User: A leucine sits in the middle of this site on the eukaryotic AP complex subunit sigma, and I have a 70-residue minibinder designed to cover it.

Target sequence: MGIRFVLMVNKQGQTRLAQYYEYLTLEERRALEGEIVRKCLARNEQQCSFVEHRNYKIVYRRYASLFFLVGVDNEENELAILEFIHLLVETMDRHFGNVCELDIMFHLEKAHFMLEEMVMNGCVVETSKANILAPIQLMEKAS

Starting binder: GPRELGLAILAAPEKYSNKEAEDLFREILSQLSQDQKDDLSSELLAVMDANPENEDVARVMKVYKKVFKQ

Modelled complex:
Amino acid sequence: MGIRFVLMVNKQGQTRLAQYYEYLTLEERRALEGEIVRKCLARNEQQCSFVEHRNYKIVYRRYASLFFLVGVDNEENELAILEFIHLLVETMDRHFGNVCELDIMFHLEKAHFMLEEMVMNGCVVETSKANILAPIQLMEKAS
Amino acid sequence: GPRELGLAILAAPEKYSNKEAEDLFREILSQLSQDQKDDLSSELLAVMDANPENEDVARVMKVYKKVFKQ
């Protein structure tokens, strides 16, 4: 209930990270991602940070060279999702320092881990940046 | 231009040592705006995505990331 997927996409529309909380086939994911990325990246800065697509609300924000697109069911509060996006970016920024596309691509497993700590079955379950990052920091010490 | 040089390095990454690549990327990035740096990064990552088993592409991209993040 709530979050159905999270995408991180560059300015050229290439998906750099995709996390789904419902089952879609690869073909369905490709079609969905192409359509919503095209919709969201074509909008100018004056338009609001959400669109409707099929049975989803798509909440999106740009941070540096990355767009964060979050698909939610129609009952979800868009402002809460914008806060979630902000938390995710702040968490990544704390870990990577001035987070950019290169950080995501070179450390995709860590980016996925942060999302997995924050969201369970489409619900935000952790909002502490320190708690999100602690397991990753332990893994880096062990290596 | 600087964009084309960056792409050329990654088209033949085996021809460049880490030091050579670092010096060239530092010069390339010094000539680009932040938006242009971001665009170049996306293009170079596309080359890396298309060549996942190429150890020289991976090596040179690590050098590029180091310079980019300085």

How do they meet?

Expert: That leucine is the target's L102, surrounded by S41 and L45 from the binder's third helix and Y64, K65 and F68 from its fourth. Nearby, the target's K11, R16 and D103 form salt bridges with the binder. Every structure and outcome here is a computed prediction, with no binding measurements behind it. Each design is compared with the parent sequence, meaning the best one so far.

User: The binder's D35 grazes target K11, while its K69 pairs with D103 and hydrogen-bonds to the backbone of G97 and N98. Would you expect D35N/K69R to loosen the binder's hold?

Expert: Yes, the predicted hold loosens greatly. N35 still grazes K11, and R69 keeps the salt bridge and backbone bonds, adding one to target F96. These contacts don't explain the drop.

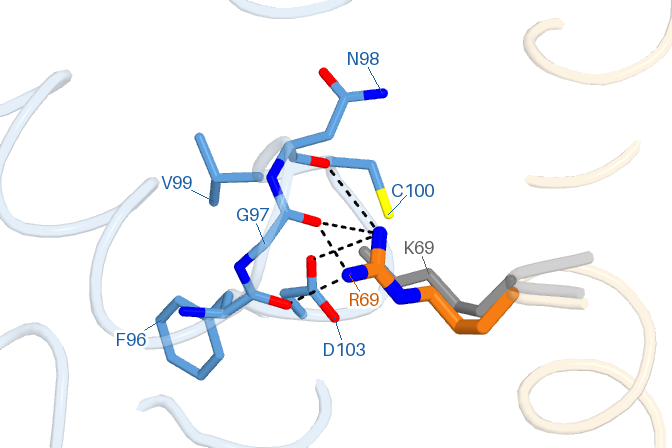
K69R beside target F96, G97, N98 and D103, with the old side chain gray, the new one orange and the target's residues blue. Throughout, dashed lines are the polar contacts of just the one model drawn; the text counts only contacts that most of the models share.

User: The binder's Y64 rests against target L102, and K69 pairs with D103. Is Y64H/K69E harmful or helpful?

Expert: Very harmful, the prediction suggests. The binder can't be placed reliably, so its new contacts are unknown. Glutamate might repel D103, and histidine might cover the leucine less well.

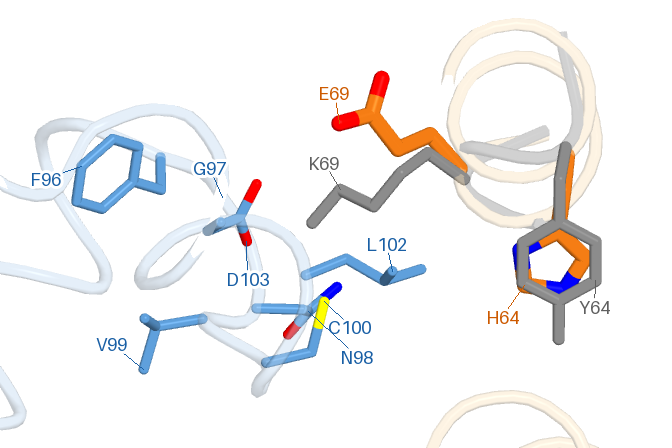
K69E and Y64H with target G97, N98, L102 and D103.

User: The binder's M61 lightly brushes target L102 and F106, near where Y64 meets L102. Does M61W/Y64M cost us anything in binding?

Expert: Yes, much of the predicted binding is lost, and no dependable arrangement emerges. Tryptophan may crowd the interface, or the tyrosine ring may be missed.

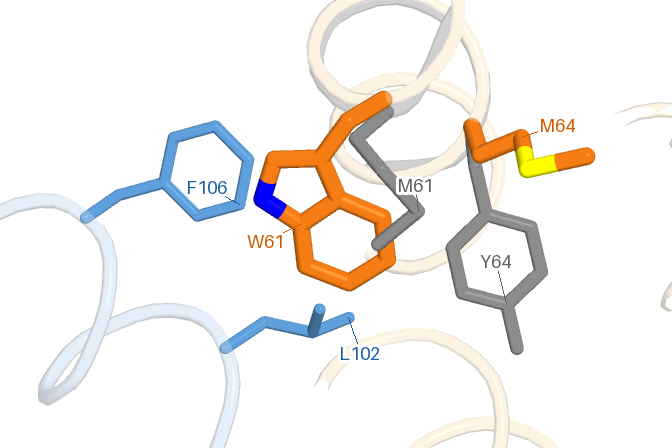
M61W and Y64M laid onto the parent's pose, with target L102 and F106.

User: The binder's M48 lies against target F106, and F68 covers C100 and L102. Is M48E/F68R worth pursuing for binding?

Expert: No, it is predicted to bind far worse, with its position unresolved. Both substitutions bring charge to hydrophobic contacts, where shedding water is probably costly.

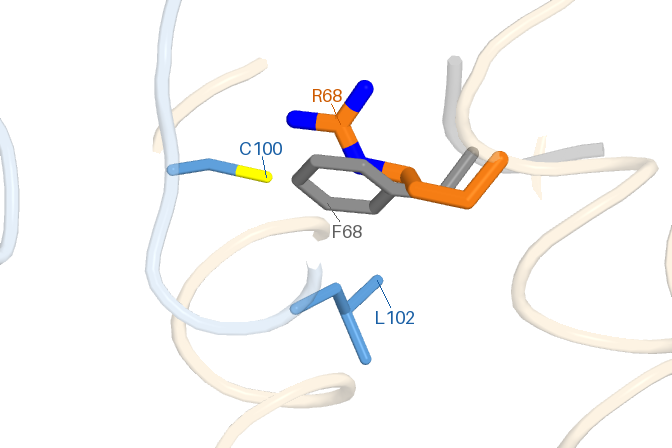
F68R with target C100 and L102.

User: The binder's D35 and K62 only skim target K11 and F106, respectively. Would you expect D35S/K62M to loosen the hold?

Expert: Yes, it loosens in the model. S35 hydrogen-bonds to K11 and M62 settles against F106, so the contacts look better and leave the decline unexplained.

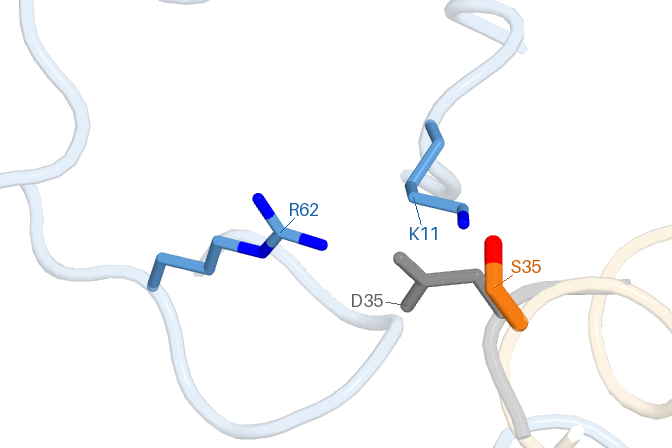
D35S with target K11 and R62.

User: The binder's D49 forms a salt bridge with target R16, and F68 sits over C100 and L102. Is D49G/F68L harmful or helpful?

Expert: Harmful, apparently, with a large computed loss. G49 has no lasting contact and L68 scarcely reaches L102. Binder S41 also leaves L102, though D38 gains a salt bridge to target K11. Glycine may destabilize the helix, and thinner coverage of L102 could contribute.

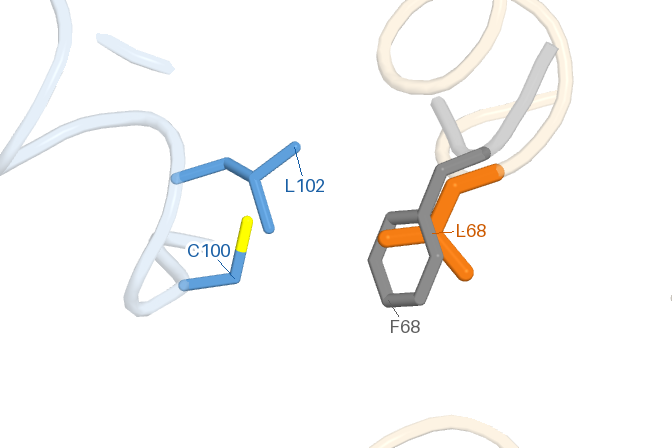
F68L with target C100 and L102.

User: The binder's D39 pairs with target K11 and hydrogen-bonds to Q12, while S42 bonds to Q12 and E101. Does D39E/S42P cost us any binding?

Expert: Yes, predicted binding falls sharply, and the docking is too uncertain to read. Proline is the likelier cause, since it disrupts helices and removes the serine hydroxyl, but this pair doesn't isolate it.

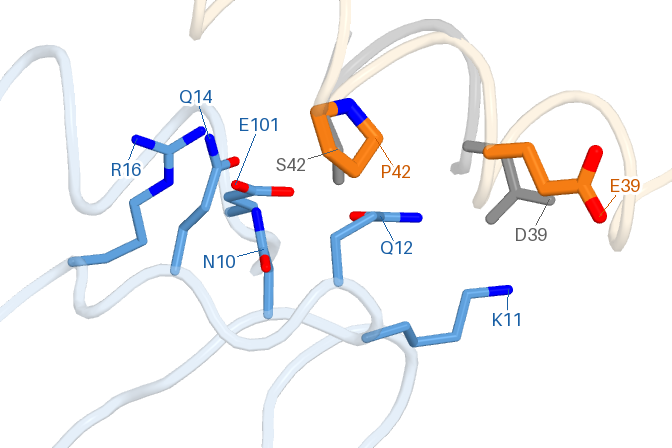
S42P and D39E laid onto the parent's pose, with target K11, Q12, R16 and E101.

User: The binder's S41 tucks against target L102. Is S41T worth pursuing for binding?

Expert: No, it is expected to bind worse. T41 still meets L102, so no lost contact accounts for this. Its extra methyl may fit awkwardly, or its branching may suit the helix less well.

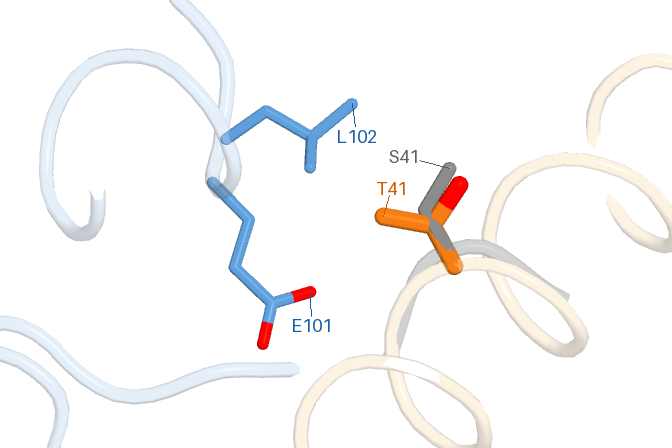
S41T with target E101 and L102.

User: The binder's K62 makes only glancing contact with target F106. Would you expect K62I to loosen the hold?

Expert: No, the modelled hold is about the same. I62 is just as marginal against F106, which suggests that neither side chain contributes much. The parent sequence keeps K62.

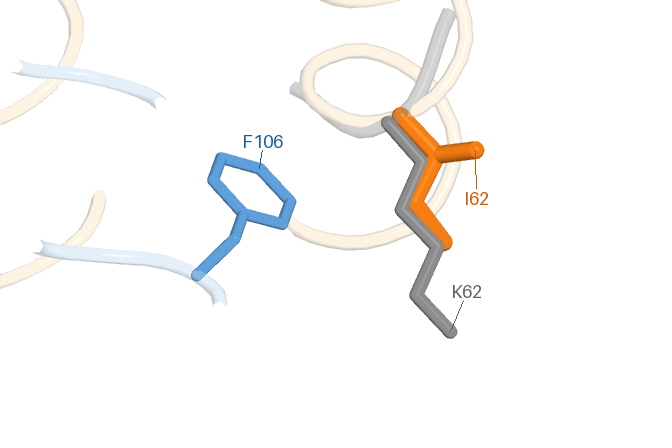
K62I with target F106.

User: The binder's S41 and F68 both touch target L102, with F68 also on C100. Is S41V/F68K harmful or helpful?

Expert: Severely harmful, by prediction, and there is no trustworthy placement. Valine branches as threonine does, and lysine brings charge to a nonpolar patch, so either could be responsible.

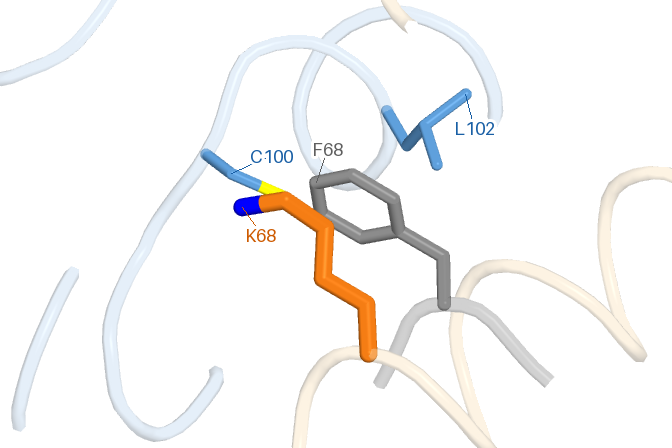
F68K with target C100 and L102.

User: The binder's S41 meets target L102, while K69 holds D103 and the G97 and N98 backbone. Does S41F/K69N cost us anything?

Expert: Yes, a great deal of computed binding, and the complex becomes uncertain. Phenylalanine may be too large for the serine's space, while asparagine is shorter than lysine and cannot form its salt bridge.

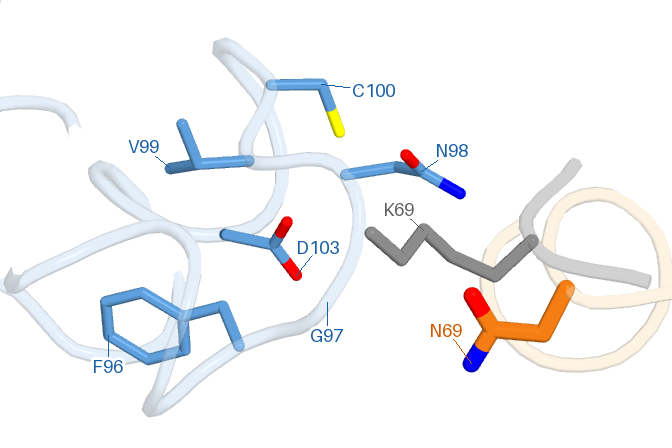
K69N laid onto the parent's pose, with target G97, N98 and D103.

User: The binder's A46 just reaches target Q14 and R16. Is A46S worth pursuing for binding?

Expert: Yes, it is predicted to bind better, and it becomes the parent sequence. S46 hydrogen-bonds to both Q14 and R16. Elsewhere, binder S42 gains a backbone hydrogen bond with R16, L45 reaches target F106, and D49 trades its R16 salt bridge for contact with M105. A small hydroxyl probably suits this polar edge because it adds bonds with little bulk.

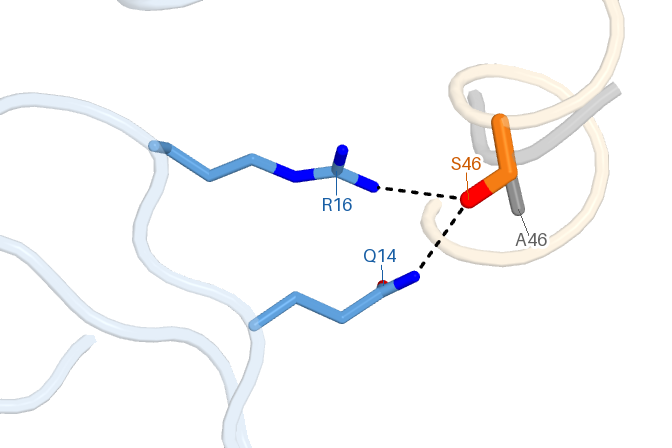
A46S with target Q14 and R16.

User: In that parent sequence, M48 leans on target F106. Would you expect M48Q to loosen the hold?

Expert: No, the predicted hold is essentially unchanged. Q48 only brushes F106, and the binder loses the contacts of L45 with F106, S46 with R16 and D49 with M105. D49 regains its R16 salt bridge, which may compensate. M48 stays.

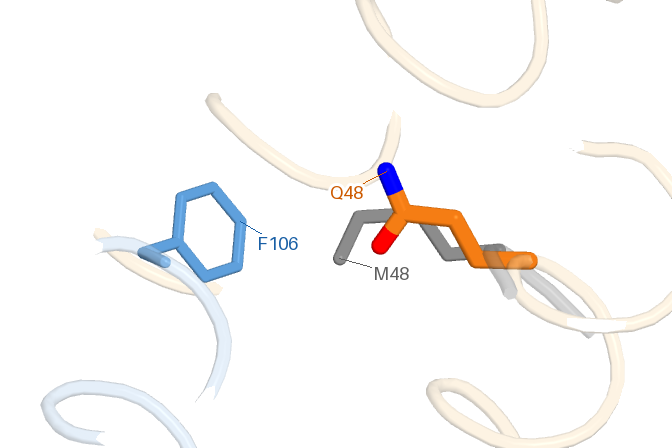
M48Q with target F106.

User: The binder's D39 pairs with target K11. Is D39E alone harmful or helpful?

Expert: Neither, according to the model, so D39 stays. E39 loses the salt bridge and merely grazes Q12, suggesting that this bridge is dispensable. That also points toward proline as the trouble in D39E/S42P, although the parent sequence differs.

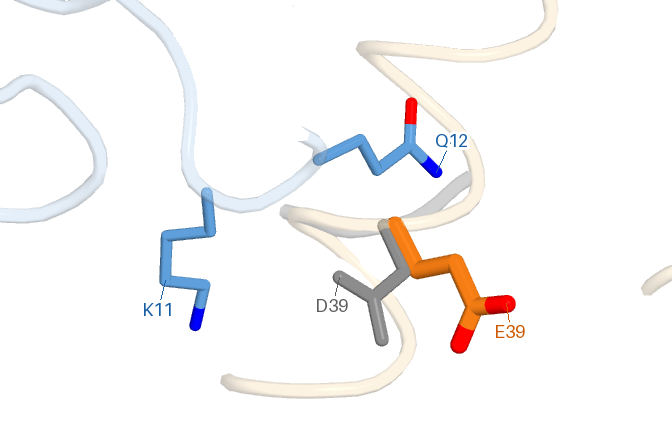
D39E with target K11 and Q12.

User: The binder's S42 hydrogen-bonds to target E101 and has a backbone bond with R16, while F68 covers C100 and L102. Does S42D/F68Y cost us binding?

Expert: Yes, the predicted loss is large. Y68 keeps the ring's contacts. D42 bonds to target N10, touches Q12 and pairs with R16, but lies close to the negative E101. Binder S41 loses L102, L45 loses F106, and S46 loses its R16 bond. Repulsion from E101 is plausible, though the tyrosine can't be cleared.

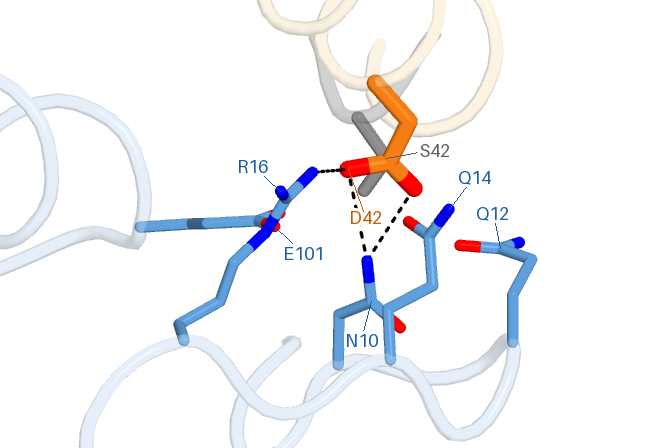
S42D with target N10, Q12, R16 and E101.

User: The binder's V57 has no consistent target contact. Its K65 lies along L102, D103 and F106, pairing with D103 and hydrogen-bonding to H107. Is V57I/K65Y worth pursuing?

Expert: Yes, it binds better in the prediction, and both substitutions join A46S in the parent sequence. Y65 spreads across L102, D103, F106 and H107, hydrogen-bonding to D103 and H107. The binder gives up the contacts of L45 with F106, D49 with M105 and K69 with C100. A ring tipped with a hydroxyl seems suited to this mixed surface, but I57, though still off the interface, could help through the binder's fold.

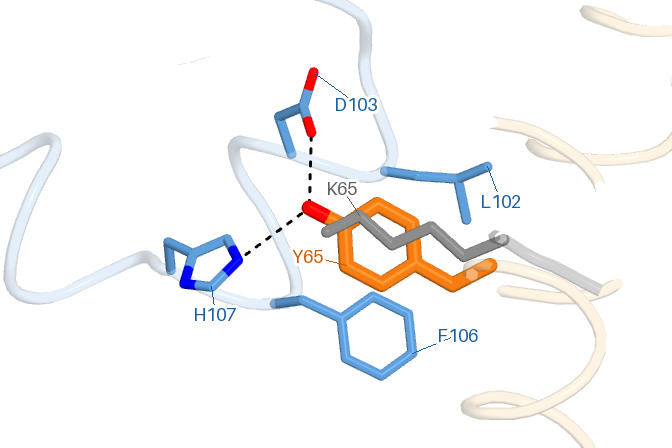
K65Y with target L102, D103, F106 and H107.

User: The binder's D49 now pairs with target R16 again, and F68 still covers C100 and L102. Would you expect D49T/F68M to loosen the hold?

Expert: No, the computed hold is much the same, and the parent sequence stands. T49 skims R16 and M105, M68 lies against L102, and binder M61 gains contact with target F106. Compared with D49G/F68L, this pair avoids glycine and keeps L102 covered, which may explain the tolerance.

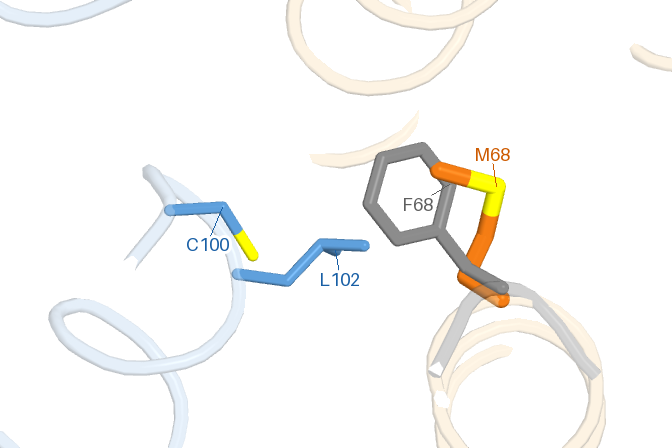
F68M with target C100 and L102.

User: The binder's S42 bonds to target Q12 and E101, and has its backbone bond with R16. Is S42K harmful or helpful?

Expert: Harmful, and strongly so in the prediction. K42 rests against Q12 without those bonds. Binder D35 and D39 lose their salt bridges to K11, and D38 leaves target S65. Since aspartate and proline also appear in poor designs, the position probably needs serine's small size and hydroxyl more than either charge.

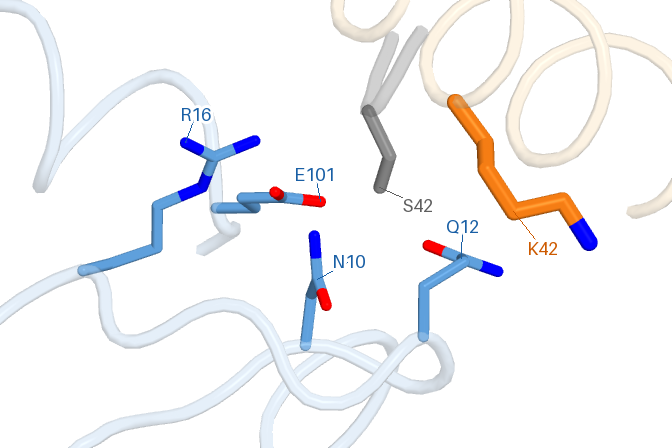
S42K with target N10, Q12, R16 and E101.

User: Which design comes out best overall?

Expert: A46S/V57I/K65Y, which is predicted to bind far better than the starting binder and has a confidently modelled interface.

Final binder: GPRELGLAILAAPEKYSNKEAEDLFREILSQLSQDQKDDLSSELLSVMDANPENEDIARVMKVYYKVFKQ

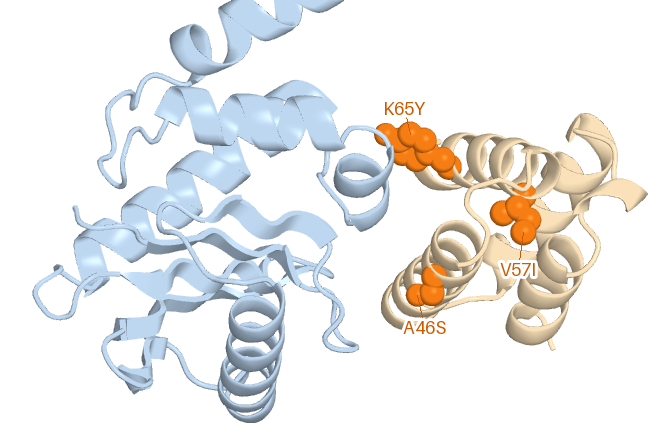
The whole final complex, with the target pale blue, the binder pale orange and the side chains of A46S, V57I and K65Y as orange spheres.

User: What does this target want from a binder?

Expert: The predictions favor a largely nonpolar cover over target L102, M105 and F106, supplied by binder L45, M48, Y64, Y65 and F68. Tyrosine at 65, seen only together with I57, also bonds to target D103 and H107. There is some latitude, as glutamine is tolerated at 48, and methionine at 68 alongside T49.

On the third helix, they favor small side chains: serine at 41 against L102, at 42 toward Q12 and E101, and at 46 toward Q14 and R16. A46S is the one gain traceable to a single substitution. Lysine at 69, facing D103 and the neighboring loop backbone, looks worth keeping, although its replacements all come paired with other changes. The salt bridges from binder D39 and D49 appear more negotiable.

The predictions argue against extra bulk at 41 and lysine at 42. Less directly, through paired substitutions, they also discourage aspartate or proline at 42, glycine at 49, replacing Y64 and putting a charge at 68.